Q: What surface of the target does this binder cover?

A: It covers a patch of strands and neighbouring loops on ubiquitin-related modifier 1 homolog from Protostomia. Hydrophobic side chains lie along the strands, bordered by an acidic loop and a helix. The binder, an 87-residue minibinder, meets this surface with its first and third helices.

Q: Here are the starting sequences.

Target: MKVTLGWQGGAEALFGNVRQRTVDLNDISCVTDDCKITDGANRTDESKSTDSRVWTLRRLLVWLKKDSGFLTGNEELFFSGDSIRNGVMVLVNDVDWELLGELDYQLEPDDSVIFISTLHGG

Binder: SEPERIAEKVNHRARMLYNLVRRILGSGDVSERDKQSLRDYYAAFEAAREELMAVINDDARLPQAKRNFIAAHQNFMRRIRELLLLI

The two are predicted to dock like this:
């Protein structure tokens, strides 16, 4: 399942000045495509297909913070705990996530998730 | 009710929307024509919100008013995103 992540309003500075990335959530759920732990004794790849798992925005944000490698700036300027800092607007297909269930929104193929900073630092 | 919850959430977010709109309207990088388009989208969004509230107890008209509100909201947010790229 592919989704597009985007950053605007200054938020892109926290993510390497990248305005947009396409992410395949199936790749995140599947560690490898072809479990190559055969004769390399050090390959501890536990590759299993988990693409049937539901991706909520909660799960996406945890992954974005901890595992994506996309965050280059101070995370406190974007995240608040496992959620988003109050000054950052989240749009799913141009609809404010507050209208869609916020962290409980279930991502769908080709969704666009755009983060917009609405604040100019302190 | 669900429509009232939608309206409350949008109103709660008004400060964030105001900050974005103010940034765009105050920018020298955005033409007056583009600033006026933003005001027009904002007016359409507010009209759709008012219509939604006016029919909140009218089961026959409510589904269309909700679709119109969501569409106007999407158009407004899309325009905001487009204009933020200019600044």
């Amino acid at each position: 399942m592919k989704v597009t992540l985007g950053w605007q309003g200054g938020a892109e500075a926290l993510f390497g000045n990248v305005r947009q990335r396409t992410v395949d959530l199936n790749d995140i759920s599947c560690v490898t495509d072809d479990c190559k732990i055969t004769d390399g004794a050090n390959r501890t790849d536990e590759s299993k297909s988990t693409d049937s798992r539901v991706w909520t925005l909660r799960r996406l944000l945890v992954w974005l913070k901890k595992d994506s490698g996309f965050l280059t700036g101070n995370e406190e300027l974007f995240f608040s705990g496992d959620s988003i800092r109050n000054g950052v607007m989240v749009l799913v297909n141009d609809v404010d996530w507050e209208l869609l269930g916020e962290l409980d929104y279930q991502l769908e193929p080709d969704d666009s998730v755009i983060f917009i900073s609405t604040l100019h630092g302190g | 009710s669900e429509p009232e919850r939608i309206a409350e959430k949008v109103n709660h977010r008004a400060r964030m929307l105001y900050n974005l709109v103010r940034r765009i309207l105050g920018s020298g990088d955005v033409s007056e024509r583009d600033k006026q388009s933003l005001r027009d989208y904002y007016a359409a969004f507010e009209a759709a919100r008012e219509e939604l509230m006016a029919v909140i107890n009218d089961d026959a008209r409510l589904p269309q008013a909700k679709r119109n509100f969501i569409a106007a909201h999407q158009n407004f947010m899309r325009r905001i995103r487009e204009l933020l790229l200019l600044i």

What kind of evidence do we have?

A: All structures and effects on binding described here are computed predictions, with nothing measured in a laboratory. Each mutant carries substitutions in the binder and is compared with the template, meaning the best design so far.

Q: Is the Q74D mutant a stronger binder?

A: No, it is predicted to be far weaker. In the template, Q74 on helix 3 hydrogen-bonds to the backbone of target N93 and rests against D94 and V95. The mutant cannot be placed reliably on the target. Aspartate is shorter, lacks the amide donor and brings negative charge near target D94, any of which could contribute.

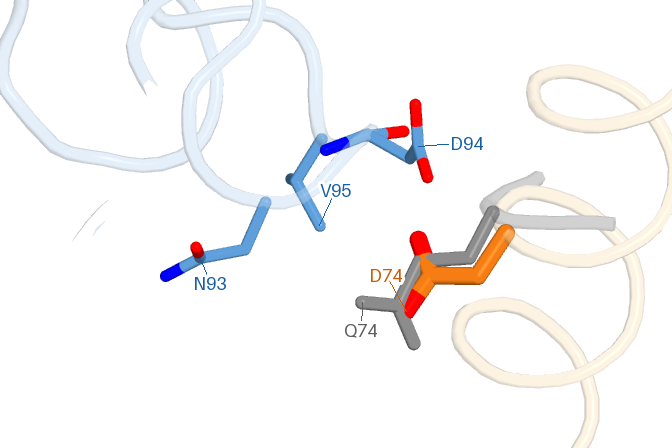
Q74D laid onto the template's pose near target N93, D94 and V95, with the old side chain gray, the new one orange and target residues blue. These views use one predicted model apiece and draw its polar contacts as dashes; some don't hold up in repeat predictions, and the text doesn't count them.

Q: How does I70N look for binding?

A: Poor; predicted binding deteriorates. I70 on helix 3 has no consistent contact, whereas asparagine reaches target L99. Other contacts shift both ways: binder M77 gains target M89, for example, while binder R13 loses its salt bridge to target D96. The rearrangement may cost more than it returns.

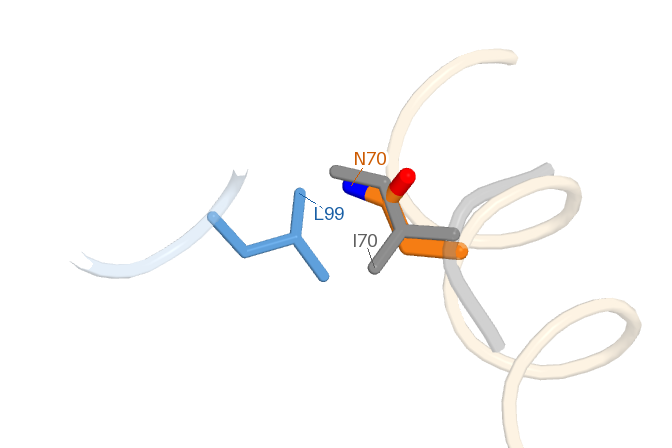
I70N beside target L99, with the template laid onto the mutant's pose.

Q: Does R13W reduce the binder's affinity for the target?

A: No, predicted affinity seems steady. R13 on helix 1 forms salt bridges with target D96 and E98. Tryptophan still lies against both, hydrogen-bonds to D96 and reaches L99, which may make up for the lost charge. The template stays.

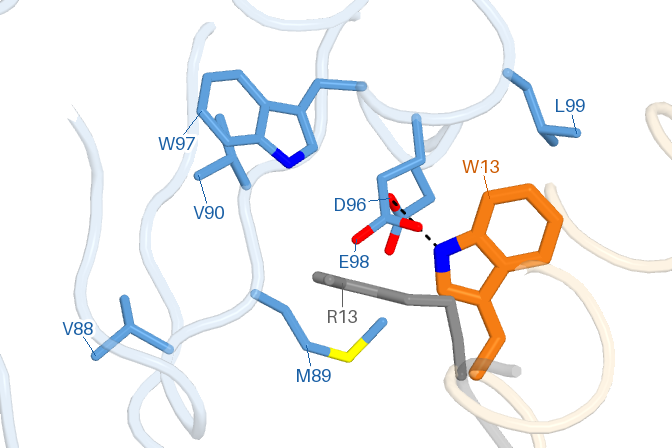
R13W among target M89, D96, E98 and L99.

Q: Do L20S, R78T and L85N together strengthen binding?

A: No, modelled binding gets much weaker, and no dependable bound arrangement emerges. In the template, binder L20 covers target M89, I116 and T118, binder R78 pairs with target D94, and binder L85 leans on target R19. Short polar side chains probably sacrifice both hydrophobic burial and the salt bridge, but this mutant cannot apportion the blame.

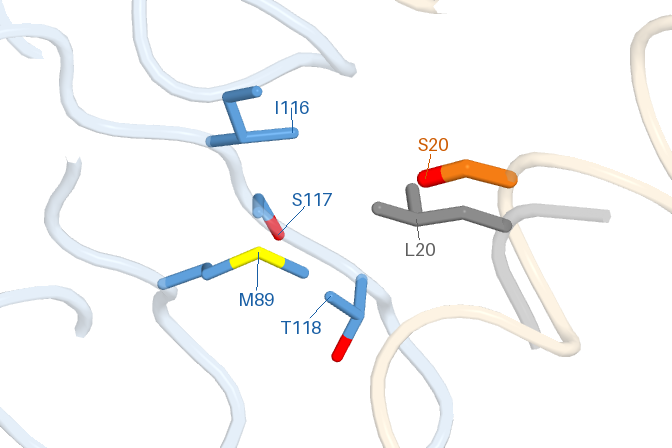
L20S near target M89, I116 and T118.

Q: Quick sanity check on M77K: gain, loss, or wash?

A: A large predicted loss. M77 on helix 3 sits against target L91 and D94, and with lysine the binder's placement becomes uncertain. Although D94 offers an opposite charge, burying a charged group beside L91 is plausibly too costly.

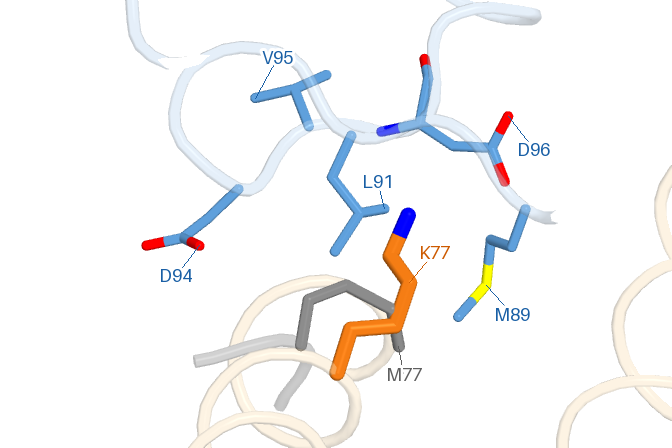
M77K near target M89, L91 and D94.

Q: Rate K9R with N19L: helps, hurts, or neutral?

A: Neutral, by prediction. Arginine keeps the contact with target E98 but loses lysine's hydrogen bond to its backbone. Binder position 19 only grazes target T118 and L119 with either side chain. Neither substitution is kept.

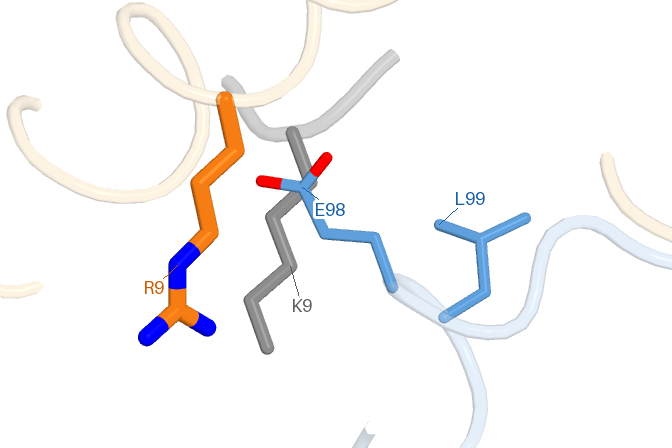
K9R beside target E98 and L99.

Q: Is the I6Y mutant a stronger binder?

A: Yes, it is predicted to be far stronger. I6 on helix 1 has no lasting contact, but the longer tyrosine reaches target L99. Binder H73 leaves L99 and gains a hydrogen bond to the backbone of target D94, while binder I70 settles against target V95. The ring seems to cover a hydrophobic spot and help helix 3 seat itself. This mutant becomes the template.

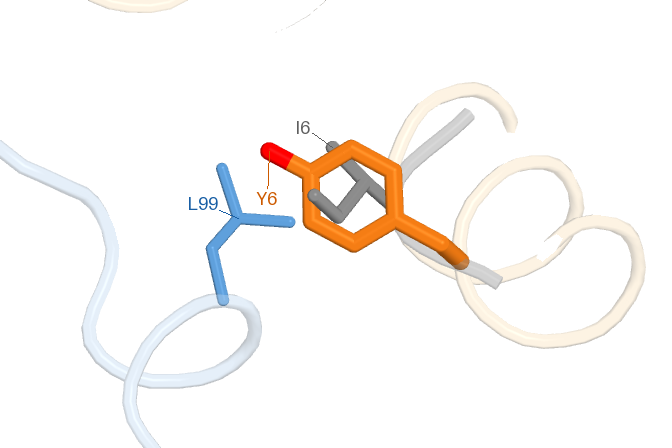
I6Y beside target L99.

Q: How does N19F with H73N look for binding?

A: Poor; computed binding deteriorates sharply. H73 bonds to the backbone of target D94 and lies against V95 and D96. Asparagine instead bonds to the D96 backbone and touches L99. At binder position 19, phenylalanine only brushes target T118, which asparagine contacts more fully. A looser fit along the acidic loop is a plausible cause, though neither substitution is isolated.

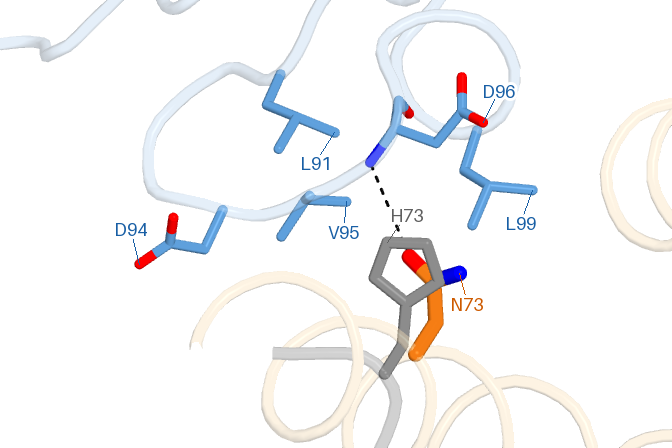
H73N near target D94, V95, D96 and L99.

Q: Does R13G with M16E reduce affinity?

A: No, predicted affinity seems to increase. Glycine gives up the salt bridge to target D96 and the contact with E98. Glutamate keeps only target M89, where methionine also covers G87 and T118. Binder H12 gains a hydrogen bond to target E98, but the mostly shrinking contacts do not readily explain the improvement. Both substitutions enter the template.

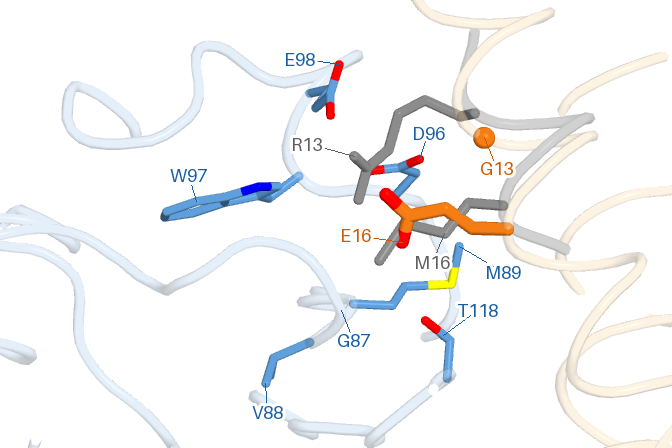
M16E and R13G near target G87, M89, D96, E98 and T118.

Q: Does Y6L with F69W strengthen binding?

A: No, binding is expected to get much weaker. Leucine loses the tyrosine's contact with target L99, while tryptophan leans on L99, which F69 only skims. Binder H73 and M77 also lose their hold on target D94. Covering L99 from another position apparently does not replace Y6, although the tryptophan could be harmful itself.

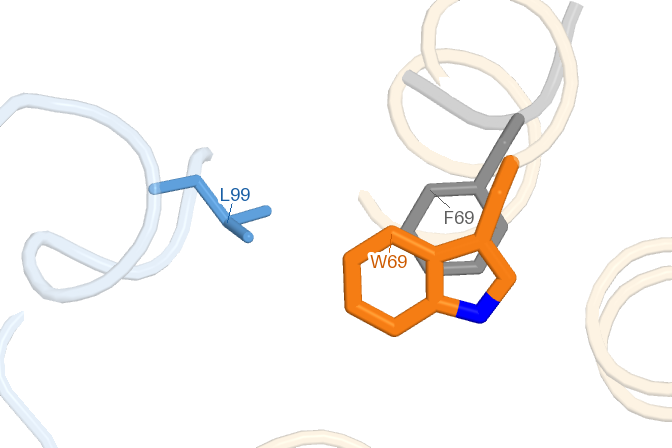
F69W beside target L99.

Q: Quick check on H12N, E16Y and H73L together: gain, loss, or wash?

A: A predicted wash. Asparagine drops the hydrogen bond to target E98, and leucine drops the one to the D94 backbone while staying against V95. Tyrosine, meanwhile, bonds to the backbone of target G87 and spreads over M89 and T118. Gains and losses may cancel, and the template is unchanged.

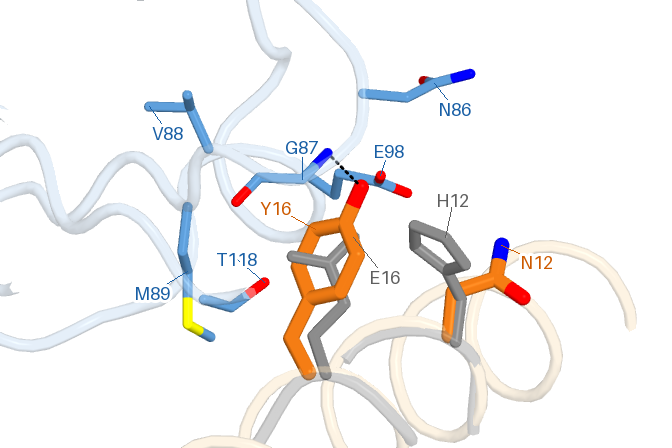
E16Y and H12N near target G87, M89, E98 and T118.

Q: Rate R23L with R81Y: helps, hurts, or neutral?

A: Neutral in the prediction, so neither is kept. Leucine forfeits the hydrogen bonds from R23 to the backbone of target G9, S117 and L119. Tyrosine preserves much of what R81 does, lying against target Q8 and I116, adding I114 and replacing the D94 salt bridge with a hydrogen bond. A long side chain with a polar tip seems to suit this site.

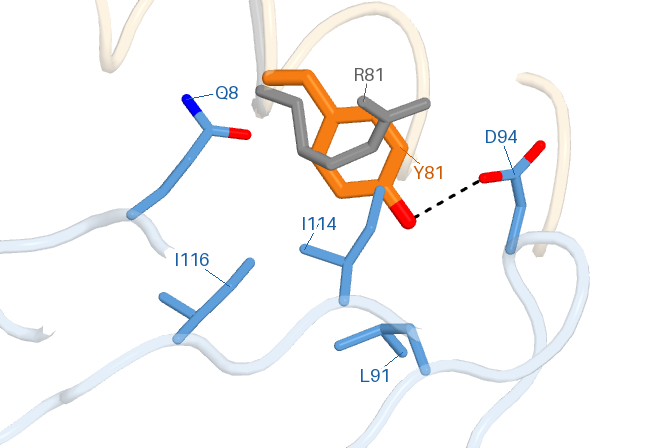
R81Y among target Q8, D94, I114 and I116.

Q: Is the R15G mutant a stronger binder?

A: No, it is predicted to bind about as well. Neither side chain at this helix 1 position engages the target consistently. Glycine can destabilize a helix, but no binding penalty shows here. The template keeps R15.

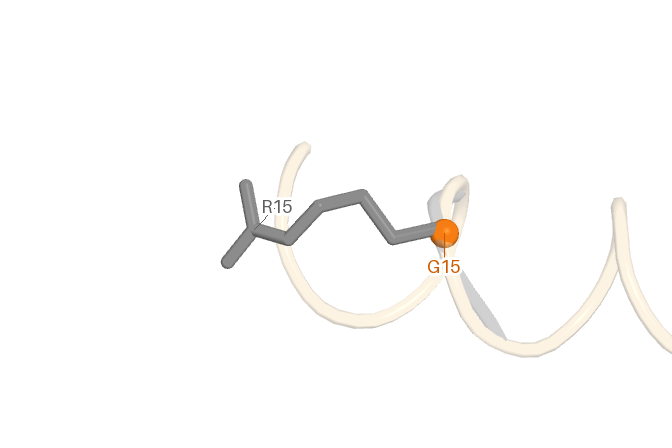
R15G, with no target residue close enough to be drawn.

Q: How do Y6I, E51V and R81L look together?

A: Poor; modelled binding falls steeply. Isoleucine loses target L99, and binder I70 slips off target V95. Leucine at 81 touches target I114 and I116 but cannot form the D94 salt bridge. Position 51, on helix 2, has no stable contact either way. Undoing I6Y probably accounts for much of the loss, with R81L possibly adding to it.

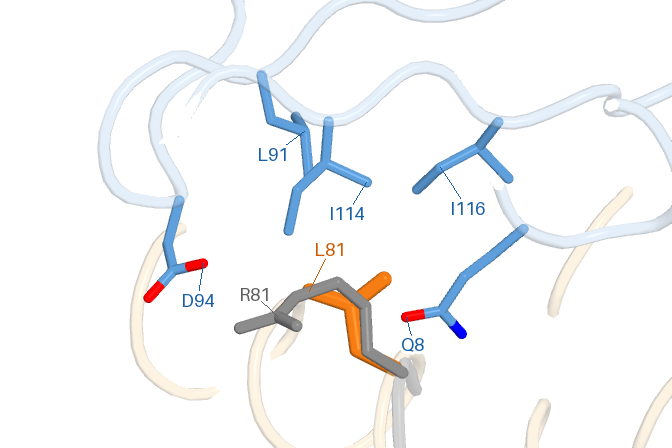
R81L among target Q8, D94, I114 and I116.

Q: Does combining L20S, R23L and R81Y reduce affinity?

A: Yes, predicted affinity seems to decrease greatly. Since R23L with R81Y is neutral on this same template, the comparison points to L20S. Leucine rests on target I116 and T118, whereas serine hardly reaches T118, probably leaving hydrophobic surface uncovered. Binder Y81 still bonds to target D94, though its backbone hydrogen bond to Q8 is gone.

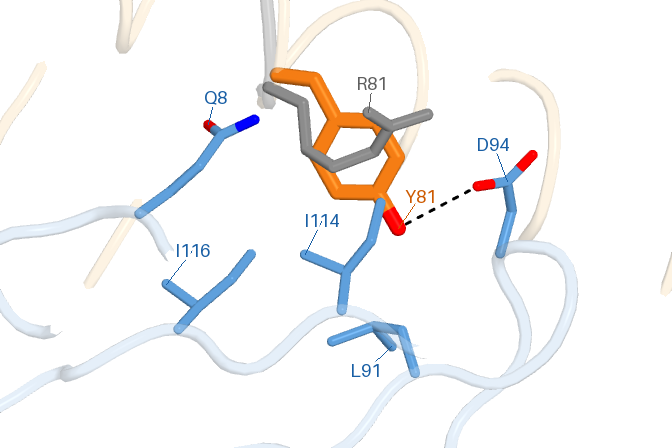
R81Y in this mutant, near target Q8, L91, D94 and I116.

Q: Do H12R, E16M and M77A strengthen binding?

A: Yes, together they strengthen predicted binding. Arginine turns the hydrogen bond with target E98 into a salt bridge. The restored methionine covers target G87, V88, M89 and T118, and alanine keeps the contacts with target L91 and D94. Binder H73 adds a bond to the backbone of target D96, and binder R81 regains target L91, perhaps because alanine lets helix 3 sit closer. No single substitution can take the credit, and all enter the template.

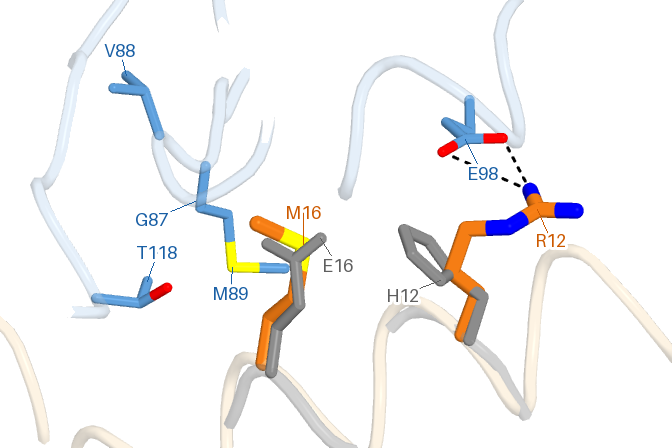
E16M and H12R near target G87, V88, M89, E98 and T118.

Q: Quick sanity check on R12E: gain, loss, or wash?

A: A wash, as computed. The salt bridge to target E98 disappears and glutamate finds no regular partner. That suggests the bridge contributes little, even though the template retains R12.

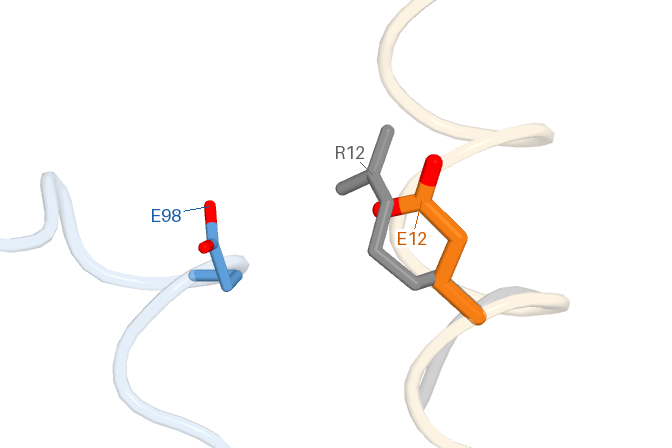
R12E beside target E98.

Q: Rate N19L: helps, hurts, or neutral?

A: Neutral for predicted binding. Asparagine lightly brushes target T118 and L119, while leucine sits more firmly on T118. This contact seems too peripheral to matter, and N19 stays.

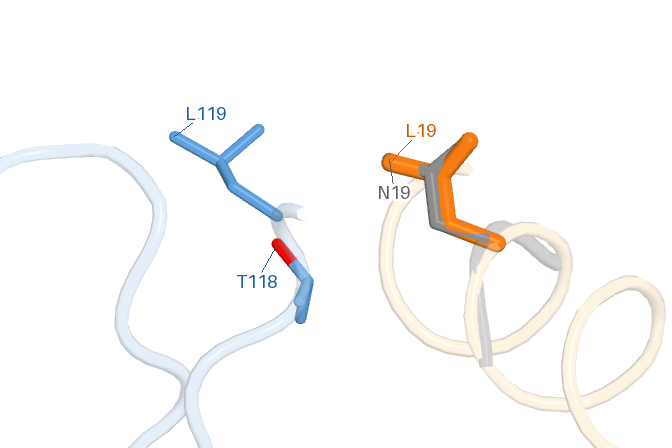
N19L beside target T118 and L119.

Q: Which design comes out best overall?

A: The one carrying I6Y, H12R, R13G and M77A, with position 16 back at methionine. It is predicted to bind far better than the start, and its interface is modelled with confidence.

Final binder: SEPERYAEKVNRGARMLYNLVRRILGSGDVSERDKQSLRDYYAAFEAAREELMAVINDDARLPQAKRNFIAAHQNFARRIRELLLLI

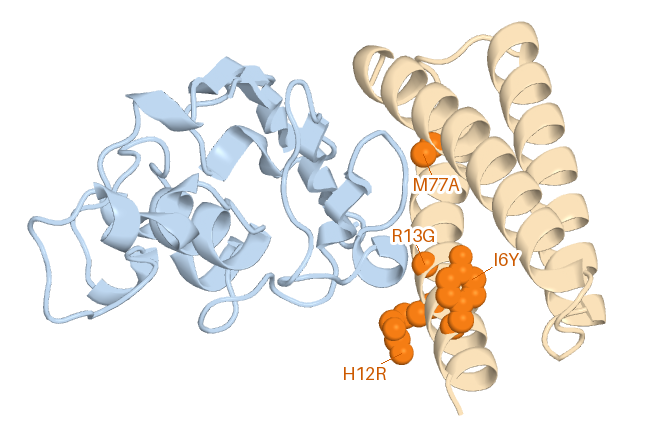
The whole final complex, with the target pale blue, the binder pale orange and side chains that differ from the start as orange spheres.

Q: So what does this target want from a binder?

A: On helix 1, the predictions most clearly favor tyrosine at 6, reaching target L99, and leucine at 20, over target I116 and T118. Binder M16 and L17 cover target M89, although position 16 accepts varied side chains in combination with other substitutions.

On helix 3, they favor glutamine at 74 against the target's N93 to V95 loop, and an uncharged residue at 77, where alanine is enough. Histidine at 73 bonds to the target's backbone, though leucine is tolerated in one combination. Position 81 appears to suit arginine or tyrosine, which can span target I116 and D94.

The predictions argue against aspartate at 74, lysine at 77, asparagine at 70, serine at 20 and giving up the ring at 6. Binder positions 12, 13 and 15 are forgiving, so a close fit seems to matter more than salt bridges to target D96 and E98.